A tyrosine followed directly by two glycines is the feature to notice first at this site: a large aromatic ring beside residues with no side chain to hide it. It belongs to a DUF3757 domain-containing protein from the bacterium Rouxiella aceris, and the binder is a nanobody.

Target sequence: MNKTTSFILLTVLLSPAVWAASCPSVTSVQKGCDEGDCKKISFEDENGKWAGSQSGLISRDINHFLQATRVKMYGGEGINCTYKTQGDGRVNISFLGKEDKLYSFKLSDKWLDQQDDIAICTATSHTHCSFEPKIAE

Starting binder: QVQLVESGGGLVQPGGSLRLSCVDSRSIDILDFKNWYRQAPGKERELVAALLGLGRTYYADSVKGRFTISRDNAKNTVYLQMRDLKPEDTAVYYCNLRSLVDPYDQPWGQGTQVTVSS

Predicted structure:
């Protein structure tokens, strides 16, 4: 005699966040390359602005997503997304959001807490490292 | 050489002003969190000011309204403008980065001495 209550509760607890985001696709990152050698990258999507740069071997060919990182600081938090390019090359893209807002982030259960207010999500798909941006104030 | 180099310290009278500079010859990433700390003799290092993204700032209560943090991206330089200096501001001032890319890499400069004395 407990069928109805248990089913309803389980489905509600697994609902996606109201304002969910994830690291950008490789295609979005590629479109954000500057006109030169893609050392600088910037673009805007439905969540706001993103910006970053390459390190190591510089390449216009961005290969695949590697990991996401959340860092806590005074007054806010930051999200960085890391992609492999060529050789030892890496692209790092950070979430800037909309306007000059400070953010905190509710992280999905794919993220692992580390020391020093750092969390990391390593996944094969950029959409697995999802988070919900929350505007401070 | 050291990756962060502070300059601009010195001896000033109470009520005076100084502008500290921190040059980051390694990093041109404007997304790093930029911090100024200070340490007086016999005291723990304390956070004074921070630049947190696209212009959002943090200041310790003891310096609010007197100190201003800013950045010149073209020169890879972070500034701490200090006004209305008081004897209790006497300390070695350090700049420090916390990178979103490598958050365990938190380089420190050598520091610059600020002395406020009448």

Binder numbering runs straight along the chain, not by an antibody scheme. The tyrosine is the target's Y74. In the starting model, the binder's L47 and Y58 lie against it, while CDR3 reaches the strand residues V71, M73 and I118 and CDR1 covers A51 and S94. The charged loop residues E99 and D100 sit at one edge.

Structures and binding outcomes alike are computed, the outcomes being derived from how predicted interfaces score; nothing here is measured.

### Step 1: L31N + L52D

L31, in CDR1, rests against the target's A51 and S94. L52, in CDR2, only grazes Y74, G75 and L102. The edits replace both leucines, one with a polar residue and one with an acid.

Affinity annotation (L31N + L52D): a predicted improvement over the incumbent. Both edits carry forward.

N31 now hydrogen-bonds to S94, while D52 has no lasting contact. The pose shifts: I30 meets A51, and R56 trades its packing against L102 for a hydrogen bond to the backbone of L96. R98 loses its bond to the backbone of D116. Asparagine's polarity probably suits S94 better than leucine did, though the two edits are not separated.

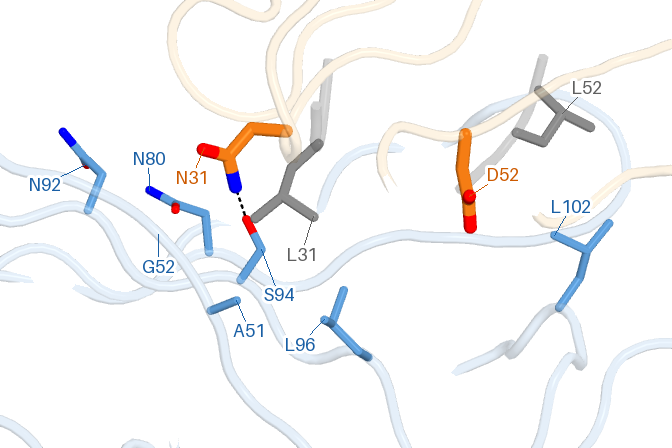
L31N and L52D with target residues A51, G52, N80, N92, S94, L96 and L102; the old side chains are gray, the new ones orange and the target blue. The close-ups each come from a single predicted structure, whose polar contacts are dashed; a bond that most other predictions lack is treated as absent in the text.

### Step 2: F33I + S99L

F33 in CDR1 and S99 in CDR3 both lack a lasting target contact in the incumbent. One edit swaps an aromatic ring for a branched aliphatic chain; the other swaps a small polar residue for a greasy one.

With F33I + S99L, the predicted hold of the binder on the target loosens greatly. The incumbent stays.

The model does not place the new side chains reliably, and the old contacts do not explain so large a loss.

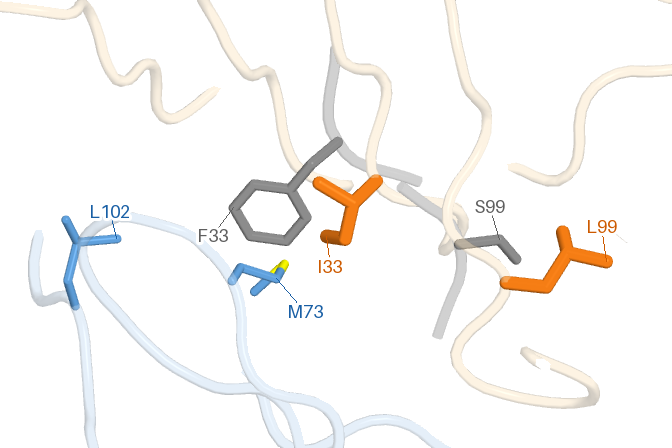
F33I and S99L, shown with target residues M73 and L102.

### Step 3: D29S + R56E

D29, in CDR1, lightly touches the target's S53. R56, in CDR2, hydrogen-bonds to the backbone of L96 and lies along D100. D29S removes a negative charge; R56E turns a positive charge into a negative one.

Once D29S + R56E is made, the predicted interaction with the target is undermined, plainly but not drastically. The incumbent stays.

No trustworthy new contacts can be read from the model. A likely contributor is repulsion between E56 and the target's acidic D100.

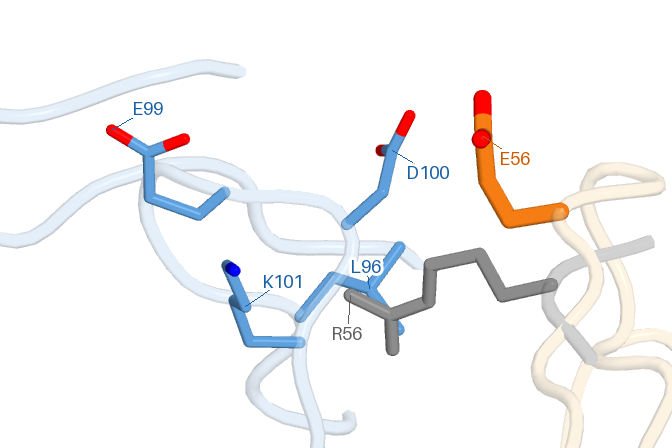
R56E, shown with target residues L96, E99, D100 and K101.

### Step 4: I30Q + R98M

I30, in CDR1, lies over A51 and G52. R98, in CDR3, packs against V71 and M73 and hydrogen-bonds to the backbone of K72. I30Q brings in a polar amide; R98M removes a charge but keeps a long side chain.

Entry for I30Q + R98M: relative to the incumbent, predicted binding improves. Both edits carry forward.

Q30 keeps A51 and G52 and adds K40. M98 keeps V71 and M73 but gives up the bond to K72, and Y104 no longer meets D116. Uncharged methionine may suit the hydrophobic V71 and M73 better than arginine, but the pair leaves the credit undivided.

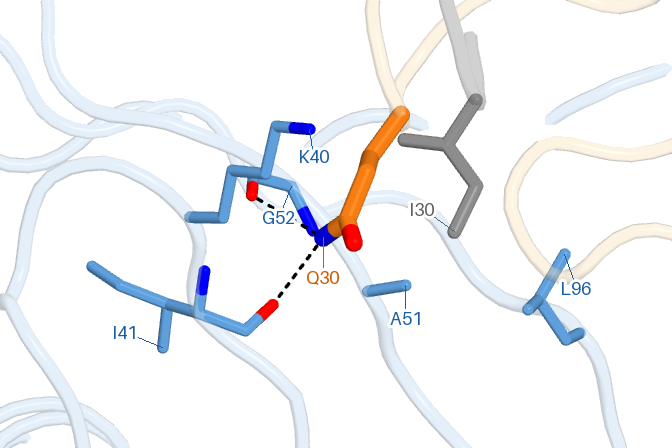
I30Q, shown with target residues K40, I41, A51, G52 and L96.

### Step 5: D29S + D102E

D29 now hydrogen-bonds to S53. D102, in CDR3, has no lasting contact. D29S shortens the side chain's polar reach and removes its charge; D102E keeps the charge on a longer chain.

As a result of D29S + D102E, predicted affinity toward the target is lost by a wide margin. The incumbent stays.

The new arrangement cannot be read with confidence. Losing the D29 bond may contribute, but it hardly accounts for the size of the drop.

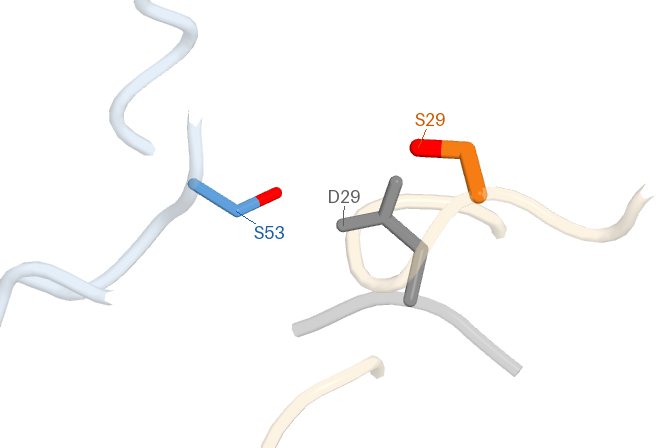
D29S, shown with target residue S53.

### Step 6: F33L + Y59H

F33 now brushes L96. Y59, in CDR2, does not contact the target steadily. Both edits remove an aromatic six-membered ring: leucine is aliphatic, while histidine has a smaller, more polar ring.

Carrying F33L + Y59H, the binder forms a predicted interaction with the target that is far weaker than the incumbent's. The incumbent stays.

The model gives no dependable new contacts. F33's light touch on L96 does not by itself explain the result.

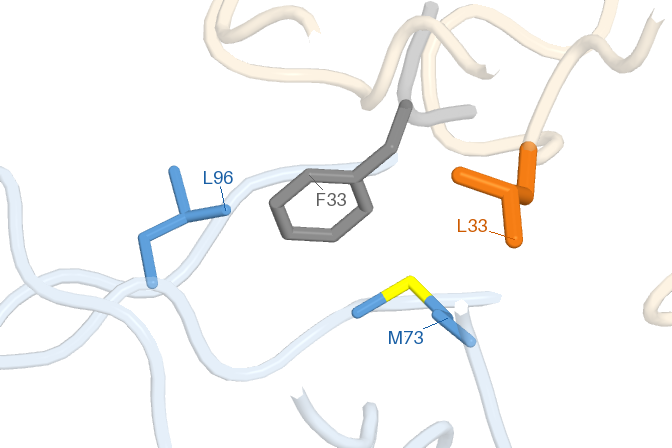
F33L, shown with target residues M73 and L96.

### Step 7: Q30S + N31L

Q30 covers K40, A51 and G52. Beside it, N31 is richly bonded: its side chain hydrogen-bonds to the side chains of S53, N80 and S94 and to the backbone of S53 and N92. Q30S shortens one side chain; N31L makes the other purely hydrophobic.

Affinity annotation (Q30S + N31L): a large predicted decline from the incumbent, which stays.

The new side chains have no reliable placement. Leucine cannot replace asparagine's side-chain hydrogen bonds, a likely part of the loss.

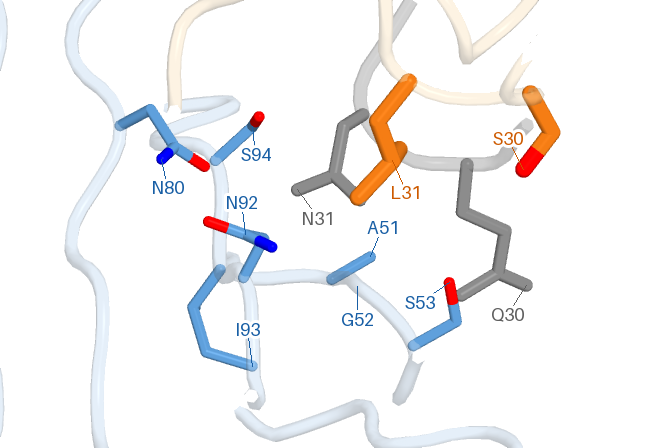
Q30S and N31L, shown with target residues A51, G52, S53, N80, N92, I93 and S94.

### Step 8: R56H + Y104T

R56 now forms a salt bridge with D100 as well as its bond to the backbone of L96. Y104, in CDR3, lies against I118. R56H gives a shorter, less strongly basic side chain; Y104T replaces a ring with a small polar group.

With R56H + Y104T, the predicted hold on the target loosens greatly. The incumbent stays.

The resulting contacts are uncertain. Weaker pairing with D100 and less surface against I118 are both plausible causes, and nothing here separates them.

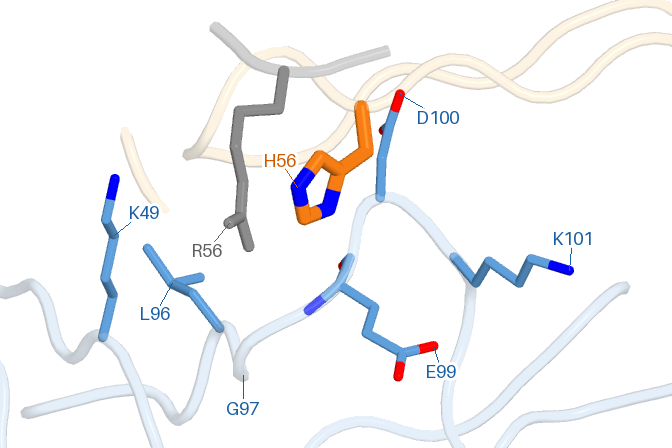
R56H, shown with target residues K49, L96, G97, E99, D100 and K101.

### Step 9: R56E + N96L

R56 again holds D100 and the backbone of L96. N96, in CDR3, has no lasting contact. R56E reverses the charge; N96L exchanges a polar side chain for a hydrophobic one.

Once R56E + N96L is made, the predicted interaction is severely undermined. The incumbent stays.

The new pose is unclear. Glutamate facing D100 is the likelier problem, since like charges repel, but N96L is not cleared.

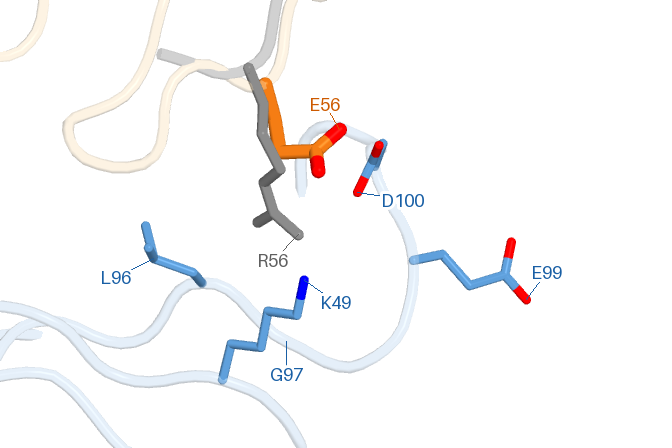
R56E laid onto the earlier design's pose, with target residues K49, L96, G97, E99 and D100.

### Step 10: S99T + L100F

S99 has no steady contact, while its CDR3 neighbor L100 packs against V71 and G78. S99T adds a methyl group; L100F adds an aromatic ring.

Entry for S99T + L100F: relative to the incumbent, predicted binding deteriorates sharply. The incumbent stays.

No new contacts can be trusted. Phenylalanine may be too bulky for leucine's place beside V71 and G78.

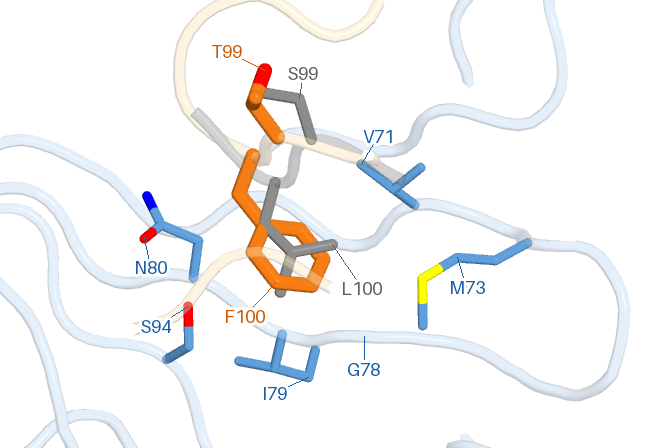
S99T and L100F, shown with target residues V71, M73, G78, I79, N80 and S94.

### Step 11: D29Y + V101I

D29 hydrogen-bonds to S53, and V101, in CDR3, rests on N92. D29Y puts a large ring in place of a small acid; V101I lengthens an aliphatic side chain slightly.

As a result of D29Y + V101I, predicted affinity is lost by a wide margin. The incumbent stays.

The model leaves the new contacts unsettled. Added bulk may be poorly accommodated, but which edit matters more is unknown.

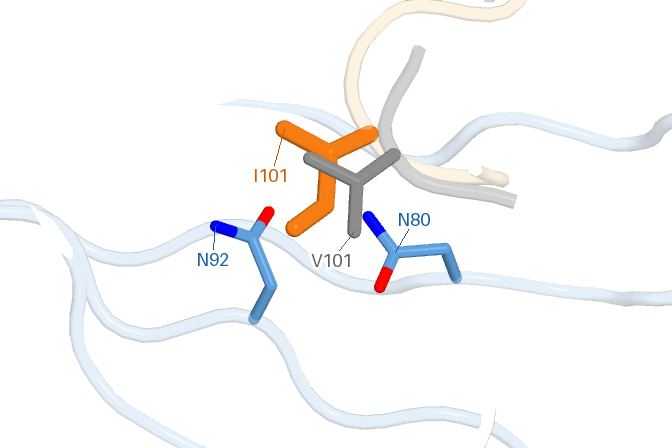
V101I, shown with target residues N80 and N92.

### Step 12: L97Y + Y104D

L97, in CDR3, makes no lasting contact; Y104 lies against I118. L97Y adds a polar aromatic ring, and Y104D replaces one with a small acid.

Carrying L97Y + Y104D, the binder forms a predicted interaction far weaker than the incumbent's. The incumbent stays.

The new contacts cannot be assigned. A charged aspartate is probably a poor partner for hydrophobic I118.

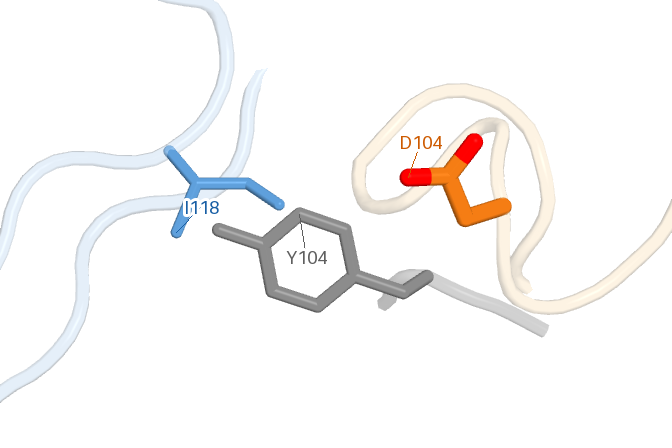
Y104D laid onto the earlier design's pose, with target residue I118.

### Step 13: Q30I + N31G

Q30 still covers K40, A51 and G52, and N31 still bonds across S53, N80, N92 and S94. Q30I restores the starting residue; N31G removes the side chain altogether.

Affinity annotation (Q30I + N31G): a large predicted decline from the incumbent, which stays.

The model offers no dependable replacement contacts. Glycine has no side chain to make N31's hydrogen bonds, so that edit is the stronger suspect, though not an isolated one.

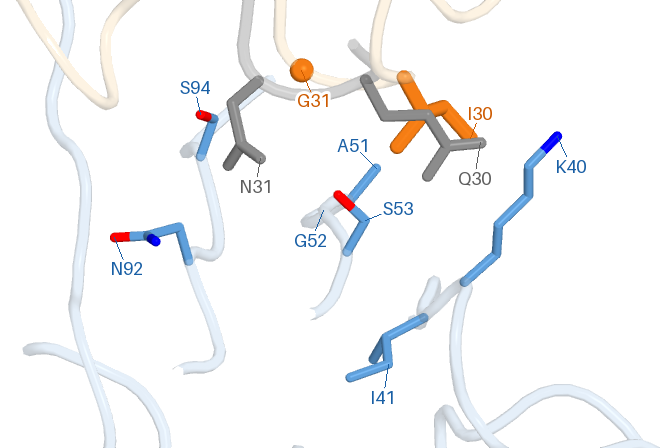
Q30I and N31G, shown with target residues K40, I41, A51, G52, S53, N92 and S94.

### Step 14: R56M + L100V

R56 pairs with D100 and the backbone of L96; L100 packs against V71 and G78. R56M keeps length but loses the charge, and L100V trims the side chain.

With R56M + L100V, the predicted hold loosens greatly. The incumbent stays.

The new contacts remain unresolved. Methionine cannot form a salt bridge with D100, and valine offers less surface to V71; either could contribute.

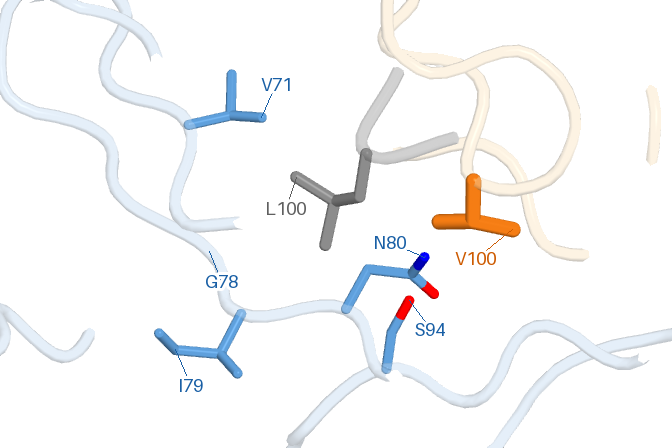
L100V laid onto the earlier design's pose, with target residues V71, G78, I79, N80 and S94.

### Step 15: A50M + Y59H

A50, in CDR2, lightly touches L102, and Y59 has no steady contact. A50M extends a small side chain; Y59H brings in a smaller, more polar ring.

Once A50M + Y59H is made, the predicted interaction is greatly strengthened. Both edits carry forward.

M50 brushes G76 as well as L102, and H59 lightly meets D100. N31 gains packing against S94, and L47 gains a backbone-to-backbone hydrogen bond with Y74, while D29 loses its bond to S53. Methionine's length probably helps it reach G76, but such light contacts do not explain the full gain.

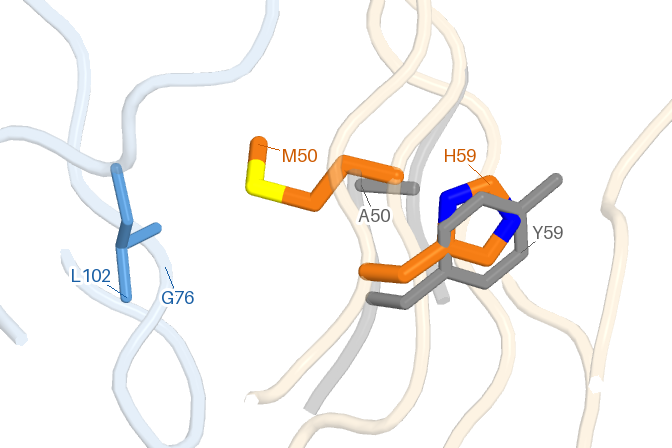
A50M and Y59H, shown with target residues G76 and L102.

### The overall best

The design from step 15 is the overall best, with a predicted interface far stronger than the start's.

Final binder: QVQLVESGGGLVQPGGSLRLSCVDSRSIDQNDFKNWYRQAPGKERELVAMLDGLGRTYHADSVKGRFTISRDNAKNTVYLQMRDLKPEDTAVYYCNLMSLVDPYDQPWGQGTQVTVSS

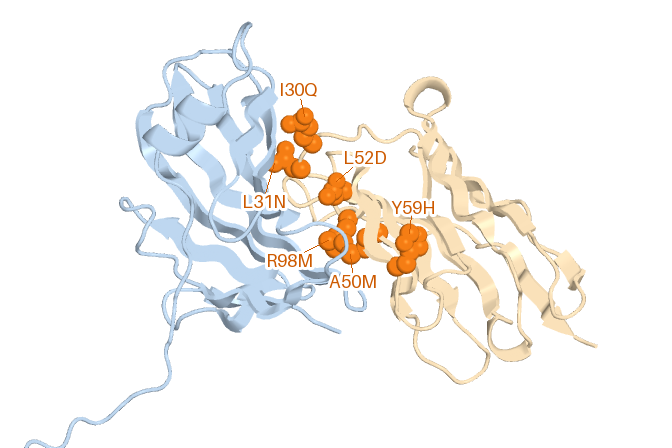
The whole final complex, with the target pale blue, the binder pale orange and the side chains that differ from the start as orange spheres.

### What this target wants from a binder

The predictions favor a polar CDR1 tip. N31 suits the polar patch of N80, N92 and S94, and both replacements lose, though always alongside a change at Q30. Q30 itself covers K40, A51 and G52.

At position 56, keep arginine. In the final model it bonds to the backbone of L96 and G97 and lies near E99. Glutamate, histidine and methionine all accompany losses, so avoid acids here especially.

In CDR3, favor fitted hydrophobic contacts: M98 near M73, L100 on V71 and G78, and Y104 on I118. Both larger and smaller replacements for L100 appear in losing pairs, as do threonine and aspartate for Y104. Around Y74, retain L47, Y37 and W108.

Keep F33 aromatic, with some doubt. F33L fails beside Y59H, yet Y59H succeeds beside A50M, which casts suspicion on F33L without proving it. D29 is subtler: its replacements all accompany losses, but the final model lacks its S53 bond, so that bond does not look essential.

Finally, lightly touching positions such as 50 and 59 deserve exploration, but weak contact is no guarantee of freedom: both edits at S99 sit in losing pairs. The binder's D61 also remains near the target's E137, a like-charge pairing worth avoiding.